# Nanobody mutations at the surface of a Leifsonia sigma-70 region 4 domain

The binder covers a largely helical surface, plus the adjoining N-terminal loop, of an RNA polymerase sigma factor 70 region 4 type 2 domain-containing protein from an unclassified Leifsonia. The target sequence may represent just one domain of that protein. All structures are computed, and every binding outcome is a prediction from the modeled interface rather than a measurement.

Target: MDTVDKLTVRKAFATLPDRWRTVLWYSEVEGMGATEIAGKLDITPAAAAMLTYRARQGLRRAWHAAASD

Starting nanobody: QVQLVQSGGGLVQAGGSLRLSCAASVRISGLVGVGWYRQAPGKQRELVADISSGGRADYADSGKGRFTISRDNAKNTVYLQMNRLKPEDTAVYYCHALSLRGGGYDAWGQGTQVTVSS

Numbering runs sequentially along each chain and follows no antibody scheme. Mutations are always in the binder, and target residues are identified as such. Each variant is built on and compared with the baseline, the best design so far.

## G33->A/G54->S

G33->A/G54->S is predicted to be favorable. In CDR1, G33 grazes target R60, whereas alanine has no steady contact. Position 54 in CDR2 only brushes target R56 with either residue.

Any benefit is probably indirect. Binder D58 trades its contacts with target Y53 for a salt bridge to target R60, which loses its hydrogen bond from binder Y37. Binder L98 also gains packing on target V9. Both mutations enter the baseline.

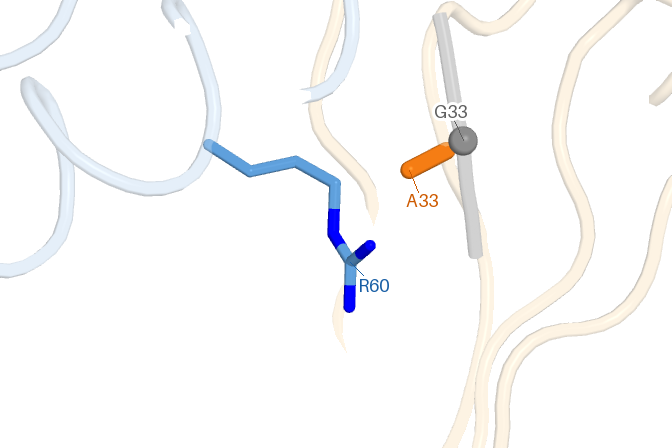
G33->A near target R60, with the old side chain in gray, the new one in orange and target residues in blue. Each close-up shows one of several predicted models, with close polar atoms joined by dashes; some don't hold up in repeat predictions, and the text doesn't count them.

## R56->S/D106->A

R56->S/D106->A appears detrimental to predicted binding. In CDR2, binder R56 packs on target Y53, while its serine replacement instead hydrogen-bonds through the backbone to target R60. In CDR3, D106 packs on target V9 and W63, hydrogen-bonds to the latter and pairs its backbone with target D5, despite their like charges. Alanine keeps only the backbone pairing and W63 packing. The lost contacts may outweigh any relief of repulsion, although neither mutation is isolated.

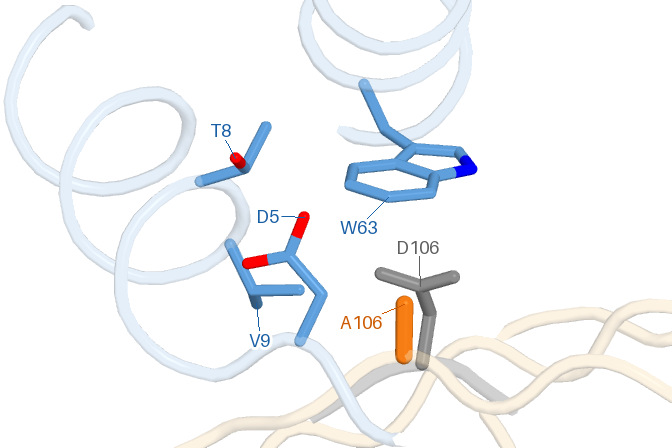
D106->A with target D5, T8, V9 and W63.

## A33->F/R56->S

With A33->F/R56->S installed, the nanobody is expected to be a superior binder. Where alanine has no steady partner, F33 packs on target R56 and R60. Binder S56 only grazes target Y53, and binder D58 adds packing on target R60.

An aromatic ring suits the flat charged groups and aliphatic stems of arginines, so F33 is a plausible, though unproven, source of the gain. Both mutations are carried forward.

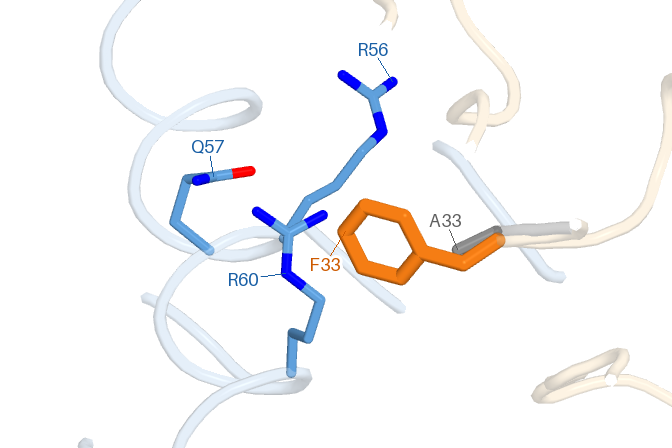
A33->F with target R56, Q57 and R60.

## F33->H/S53->V

When F33->H/S53->V is modeled, the complex is strongly destabilized. Histidine still packs on both target arginines and adds a hydrogen bond to the backbone of target R56. In CDR2, S53 hydrogen-bonds to target E28 and R56, whereas valine merely packs on the arginine. Removing a hydroxyl between these charged partners is a likely cost, and the more polar ring at 33 may contribute.

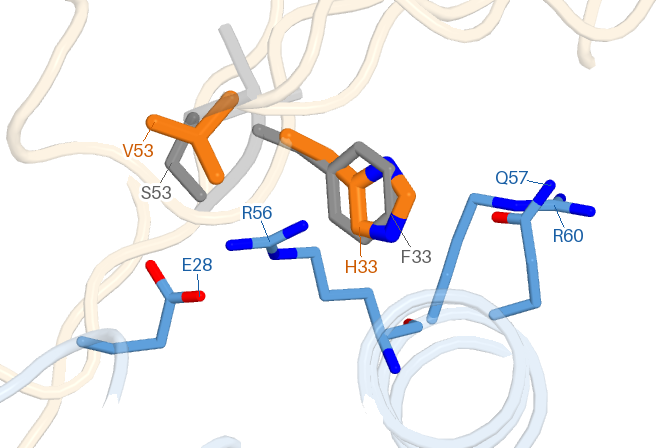
F33->H/S53->V with target E28, R56, Q57 and R60.

## G103->W/D106->K

Predicted affinity after G103->W/D106->K is greatly reduced. The backbone of CDR3 G103 hydrogen-bonds to target R10, which tryptophan scarcely reaches. K106 keeps the backbone pairing and lies along target D5, T8 and V9, but leaves target W63 and bonds to the backbone of target A66. Binder V32 also loses packing on target R56 and L59. A charge complementary to target D5 seems insufficient to offset these rearrangements.

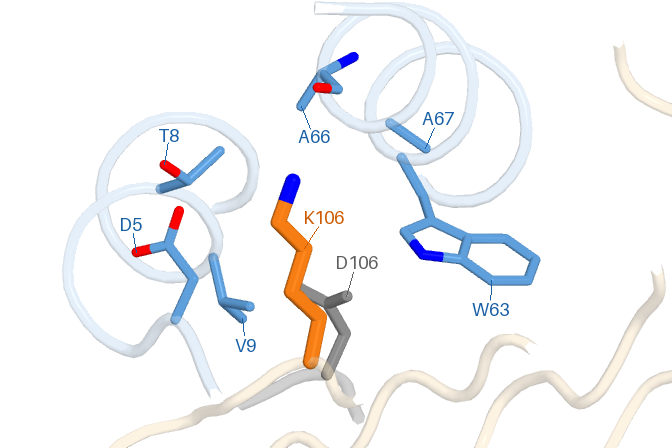
D106->K with target D5, T8, V9, W63, A66 and A67.

## G104->W/Y105->K

After G104->W/Y105->K, the nanobody is predicted to bind far more loosely. Tryptophan turns a marginal CDR3 position into one that packs on target R10, F13 and W25. Lysine, however, gives up the packing of Y105 on target V4 and K6. The flanking backbone bonds to target R10 and D5 disappear, as does the contact of binder L100 with target L24. The new packing may come at the price of a displaced loop.

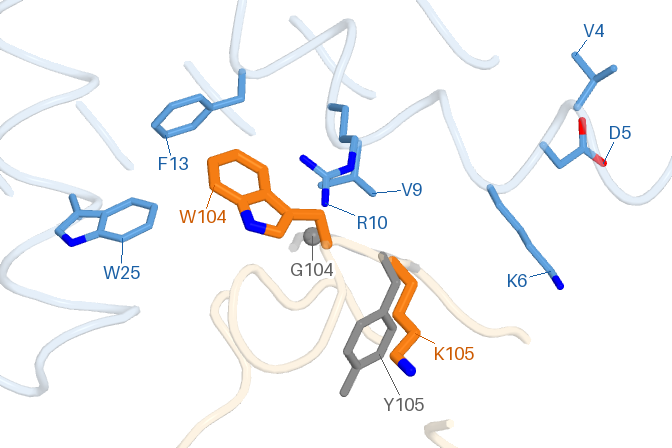
G104->W/Y105->K with target V4, K6, R10, F13 and W25.

## L100->T/D106->T

L100->T/D106->T is predicted to be highly unfavorable. L100 in CDR3 packs among target F13, L24, E28 and L59, and the shorter, more polar threonine retains only F13. T106 keeps the packing and backbone pairing of aspartate but loses the hydrogen bond to target W63. Underfilling the mostly hydrophobic pocket around position 100 is the more obvious explanation.

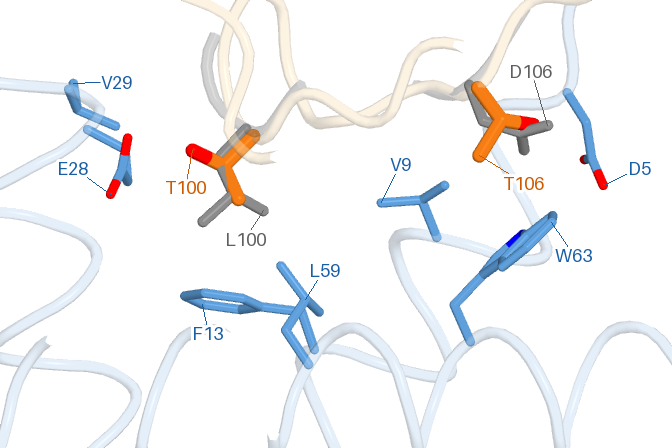
L100->T/D106->T with target D5, V9, F13, E28, L59 and W63.

## F33->G/D106->A

F33->G/D106->A appears severely detrimental in the model. Glycine leaves position 33 without steady contact, removing the ring from target R56 and R60. A106 again loses target V9 and the hydrogen bond to target W63. Binder D58 also stops packing on target R60, and binder Y105 and A107 release target V4. The result is consistent with a substantial role for F33.

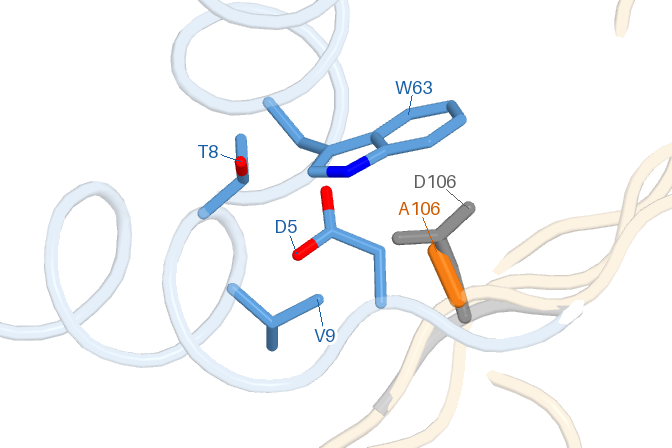
D106->A with target D5, T8, V9 and W63.

## D50->N/Y105->W

With D50->N/Y105->W installed, the nanobody is expected to be a roughly equivalent binder. In CDR2, the salt bridge from D50 to target R60 becomes a hydrogen bond. W105 only skims target V4, D5, K6 and V9, where tyrosine packs on V4 and K6. Binder D58 still pairs with target R60, which may make the charge at 50 dispensable. The baseline is retained.

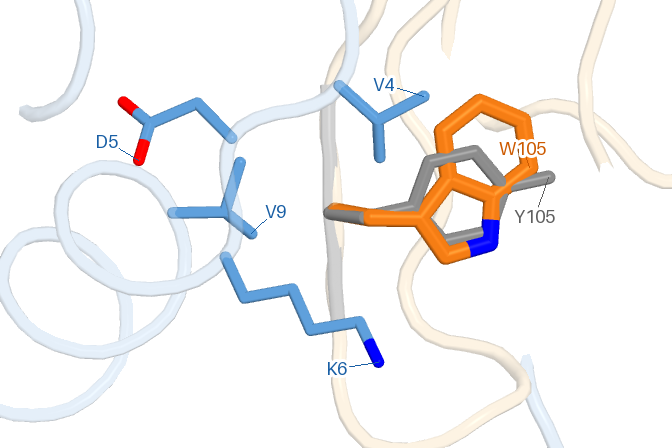
Y105->W with target V4, D5, K6 and V9.

## G30->D/L100->Q

When G30->D/L100->Q is modeled, the complex is greatly destabilized. No reliable binding arrangement emerges, so new contacts cannot be assigned. In the baseline, G30 of CDR1 lies near target E28, where aspartate could be repelled. Glutamine at 100 would bring a polar amide into the hydrophobic pocket. Either could be responsible.

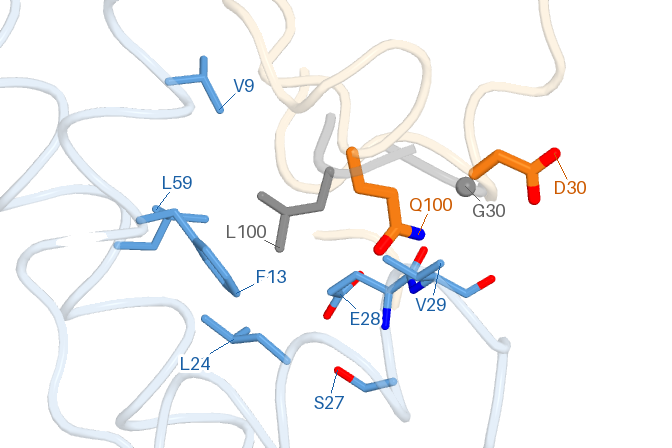
G30->D/L100->Q superposed on the baseline pose, with target F13, L24, E28 and L59.

## S54->G/D106->A

Predicted affinity after S54->G/D106->A is essentially unchanged. Position 54 remains at the fringe of target R56. A106 keeps its backbone pairing with target D5 and packing on target W63, while shedding the other aspartate contacts.

Unless the mutations offset each other, neither original side chain is essential here. This points toward F33->G as the main cost in F33->G/D106->A. The baseline keeps S54 and D106.

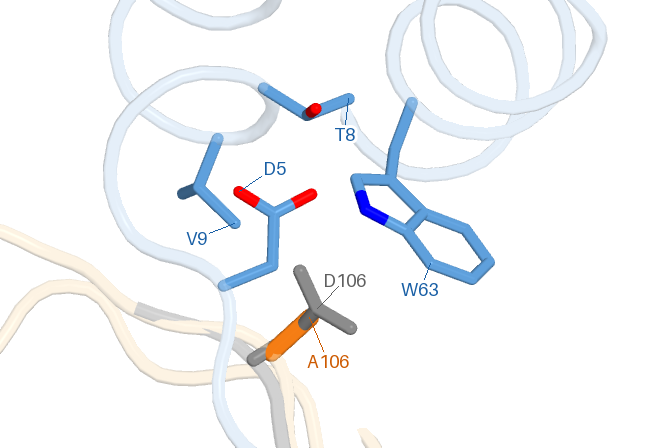
D106->A with target D5, T8, V9 and W63.

## L100->S/Y105->W

After L100->S/Y105->W, the nanobody is expected to bind much more loosely. Serine abandons target F13, L24 and L59 and hardly reaches target E28. W105 packs on target K6 but not V4, and binder W108 loses its backbone bond with target T3. Because Y105->W is tolerated alongside D50->N, the vacated leucine pocket is the likelier cause.

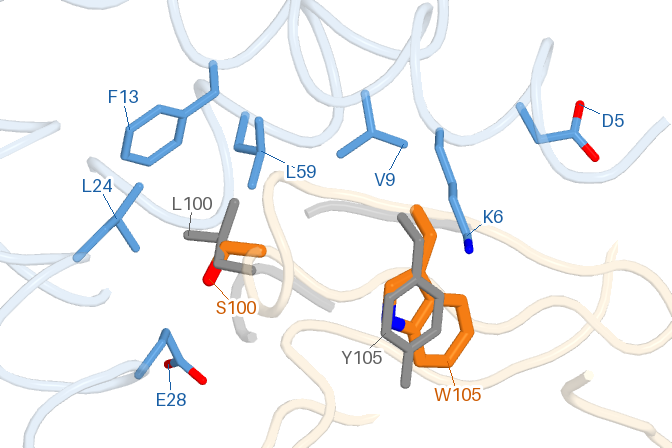
L100->S/Y105->W with target K6, F13, L24, E28 and L59.

## L98->Y/L100->Y

L98->Y/L100->Y is predicted to be very unfavorable. The model cannot place this variant with confidence. In the baseline, L98 of CDR3 packs on target V9, L59 and W63, next to the pocket holding binder L100. Two larger, hydroxyl-bearing rings may overcrowd these adjoining nonpolar sites.

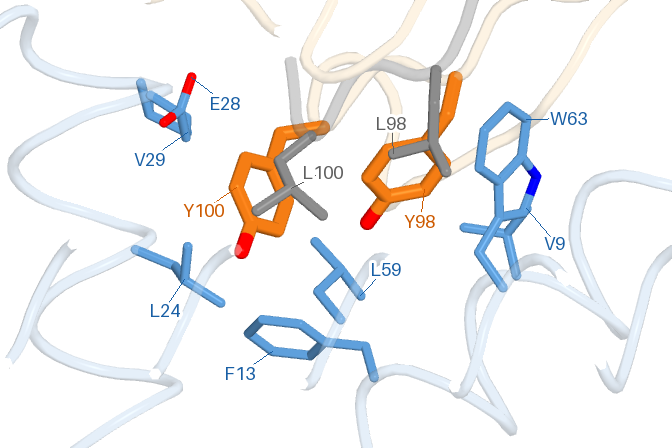
L98->Y/L100->Y with target V9, F13, L24, E28, L59 and W63.

## H96->F/Y105->F

H96->F/Y105->F appears detrimental to modeled binding. At the base of CDR3, phenylalanine preserves the packing of H96 on target W63 and adds target H64. F105 loses firm contact with target V4 and K6. Binder L47 and D50 gain contacts with target H64, while binder D106 loses its backbone pairing with target D5. The interface may be shifting toward the helix at the expense of the N-terminal loop.

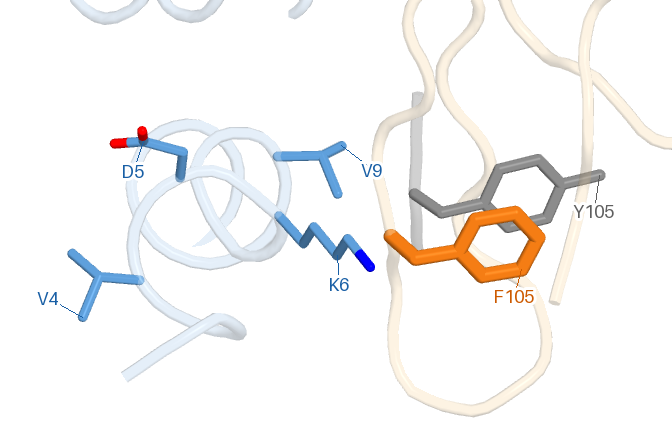
Y105->F with target V4, D5, K6 and V9.

## F33->W/G102->P

With F33->W/G102->P installed, the nanobody is expected to be a far inferior binder. Its placement is too uncertain to define contacts. Tryptophan may be too large for the site F33 occupies on target R56 and R60. Alternatively, proline may distort CDR3 at G102, which only brushes target R10 but directly precedes the backbone bond to it.

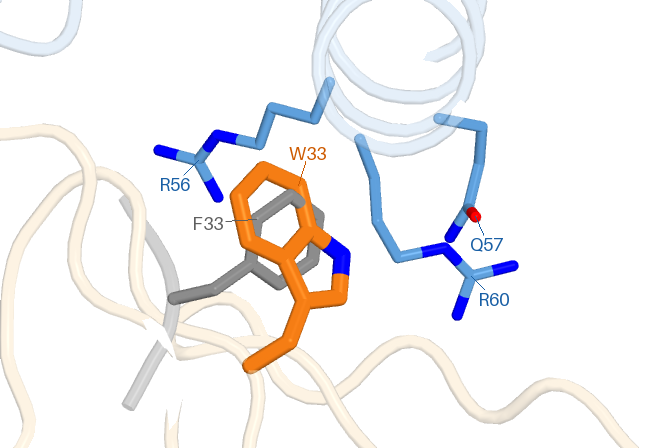
F33->W with target R56, Q57 and R60.

## V32->R/S53->D

When V32->R/S53->D is modeled, the complex is severely destabilized, and no dependable pose is found. In the baseline, V32 of CDR1 packs on target E28, R56 and L59, while S53 hydrogen-bonds to the first two. Each new charge could find an opposite partner there but would also face a like charge. Arginine may additionally be too long for the valine site.

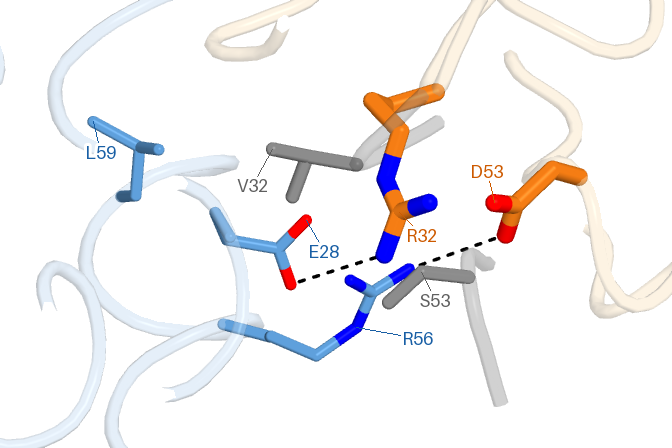
V32->R/S53->D with target E28, R56 and L59.

## L100->R/D106->E

Predicted affinity after L100->R/D106->E is sharply reduced. The binding mode is again unresolved. Arginine could in principle pair with target E28, but it would place a charge where leucine contacts target F13, L24 and L59. Glutamate lengthens the side chain at 106 while keeping a negative charge near target D5. Poor accommodation of arginine would fit the other substitutions at 100.

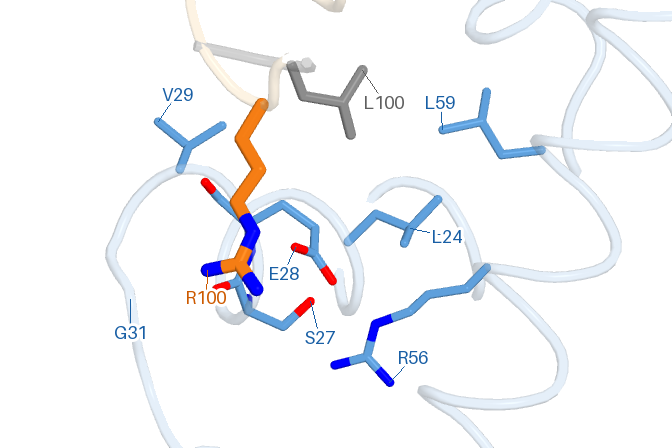
L100->R superposed on the baseline pose, with target L24, E28, R56 and L59.

## L98->Y/D106->S

After L98->Y/D106->S, the nanobody is predicted to bind more loosely. Tyrosine packs on target V9, L59 and W63, just as leucine does. S106 adds a hydrogen bond to the backbone of target D5 but leaves target V9 and W63. Binder Y37 loses its packing on target W63 and its hydrogen bond to target H64, possibly because the larger ring shifts its neighbors. The milder outcome than with L98->Y/L100->Y suggests that tyrosine fits more easily at 98 than at 100.

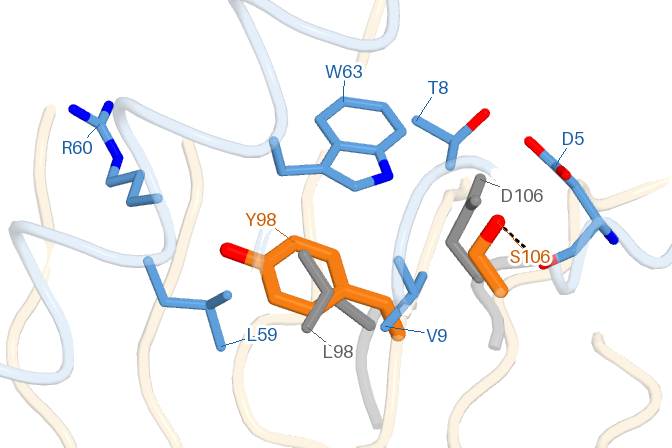
L98->Y/D106->S with target D5, V9, L59 and W63.

## Final design and target preferences

The best design is the A33->F/R56->S variant, which differs from the start by G33->F/G54->S/R56->S. It is predicted to bind far better than the starting nanobody, and its modeled interface is confident.

Final nanobody: QVQLVQSGGGLVQAGGSLRLSCAASVRISGLVFVGWYRQAPGKQRELVADISSSGSADYADSGKGRFTISRDNAKNTVYLQMNRLKPEDTAVYYCHALSLRGGGYDAWGQGTQVTVSS

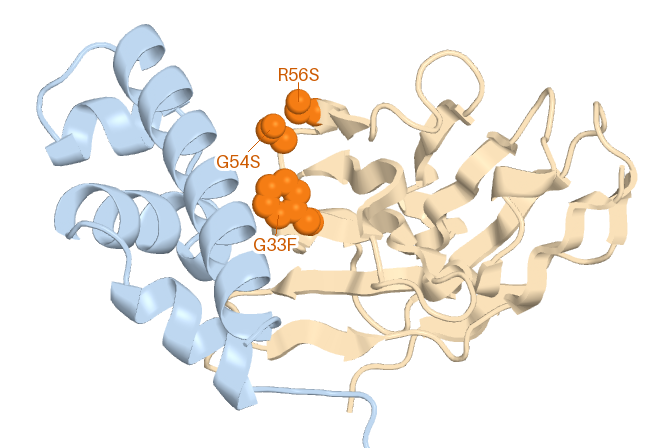
The final complex, with the target in pale blue, the binder in pale orange and side chains that differ from the start as orange spheres.

Because the mutations come in pairs, preferences at single positions are inferences. The predictions favor a hydrophobic core, with leucine at binder 100 against target F13, L24 and L59, and leucine at 98 against target V9, L59 and W63. Beside it, they favor phenylalanine at 33 across target R56 and R60, a compact valine at 32, and a serine at 53 that hydrogen-bonds to target E28 and R56. Binder D50 and D58 pair with target R60, although asparagine seems acceptable at 50.

The favored designs also preserve the CDR3 backbone bonds from G103 to target R10 and from position 106 to target D5, with tyrosine or possibly tryptophan at 105. Position 54 looks permissive, and 106 can accept alanine. The predictions argue against smaller, polar, charged or bulkier residues at 100, removing the ring at 33, new charges at 32 and 53, and bulky or rigid replacements for the glycines at 102–104.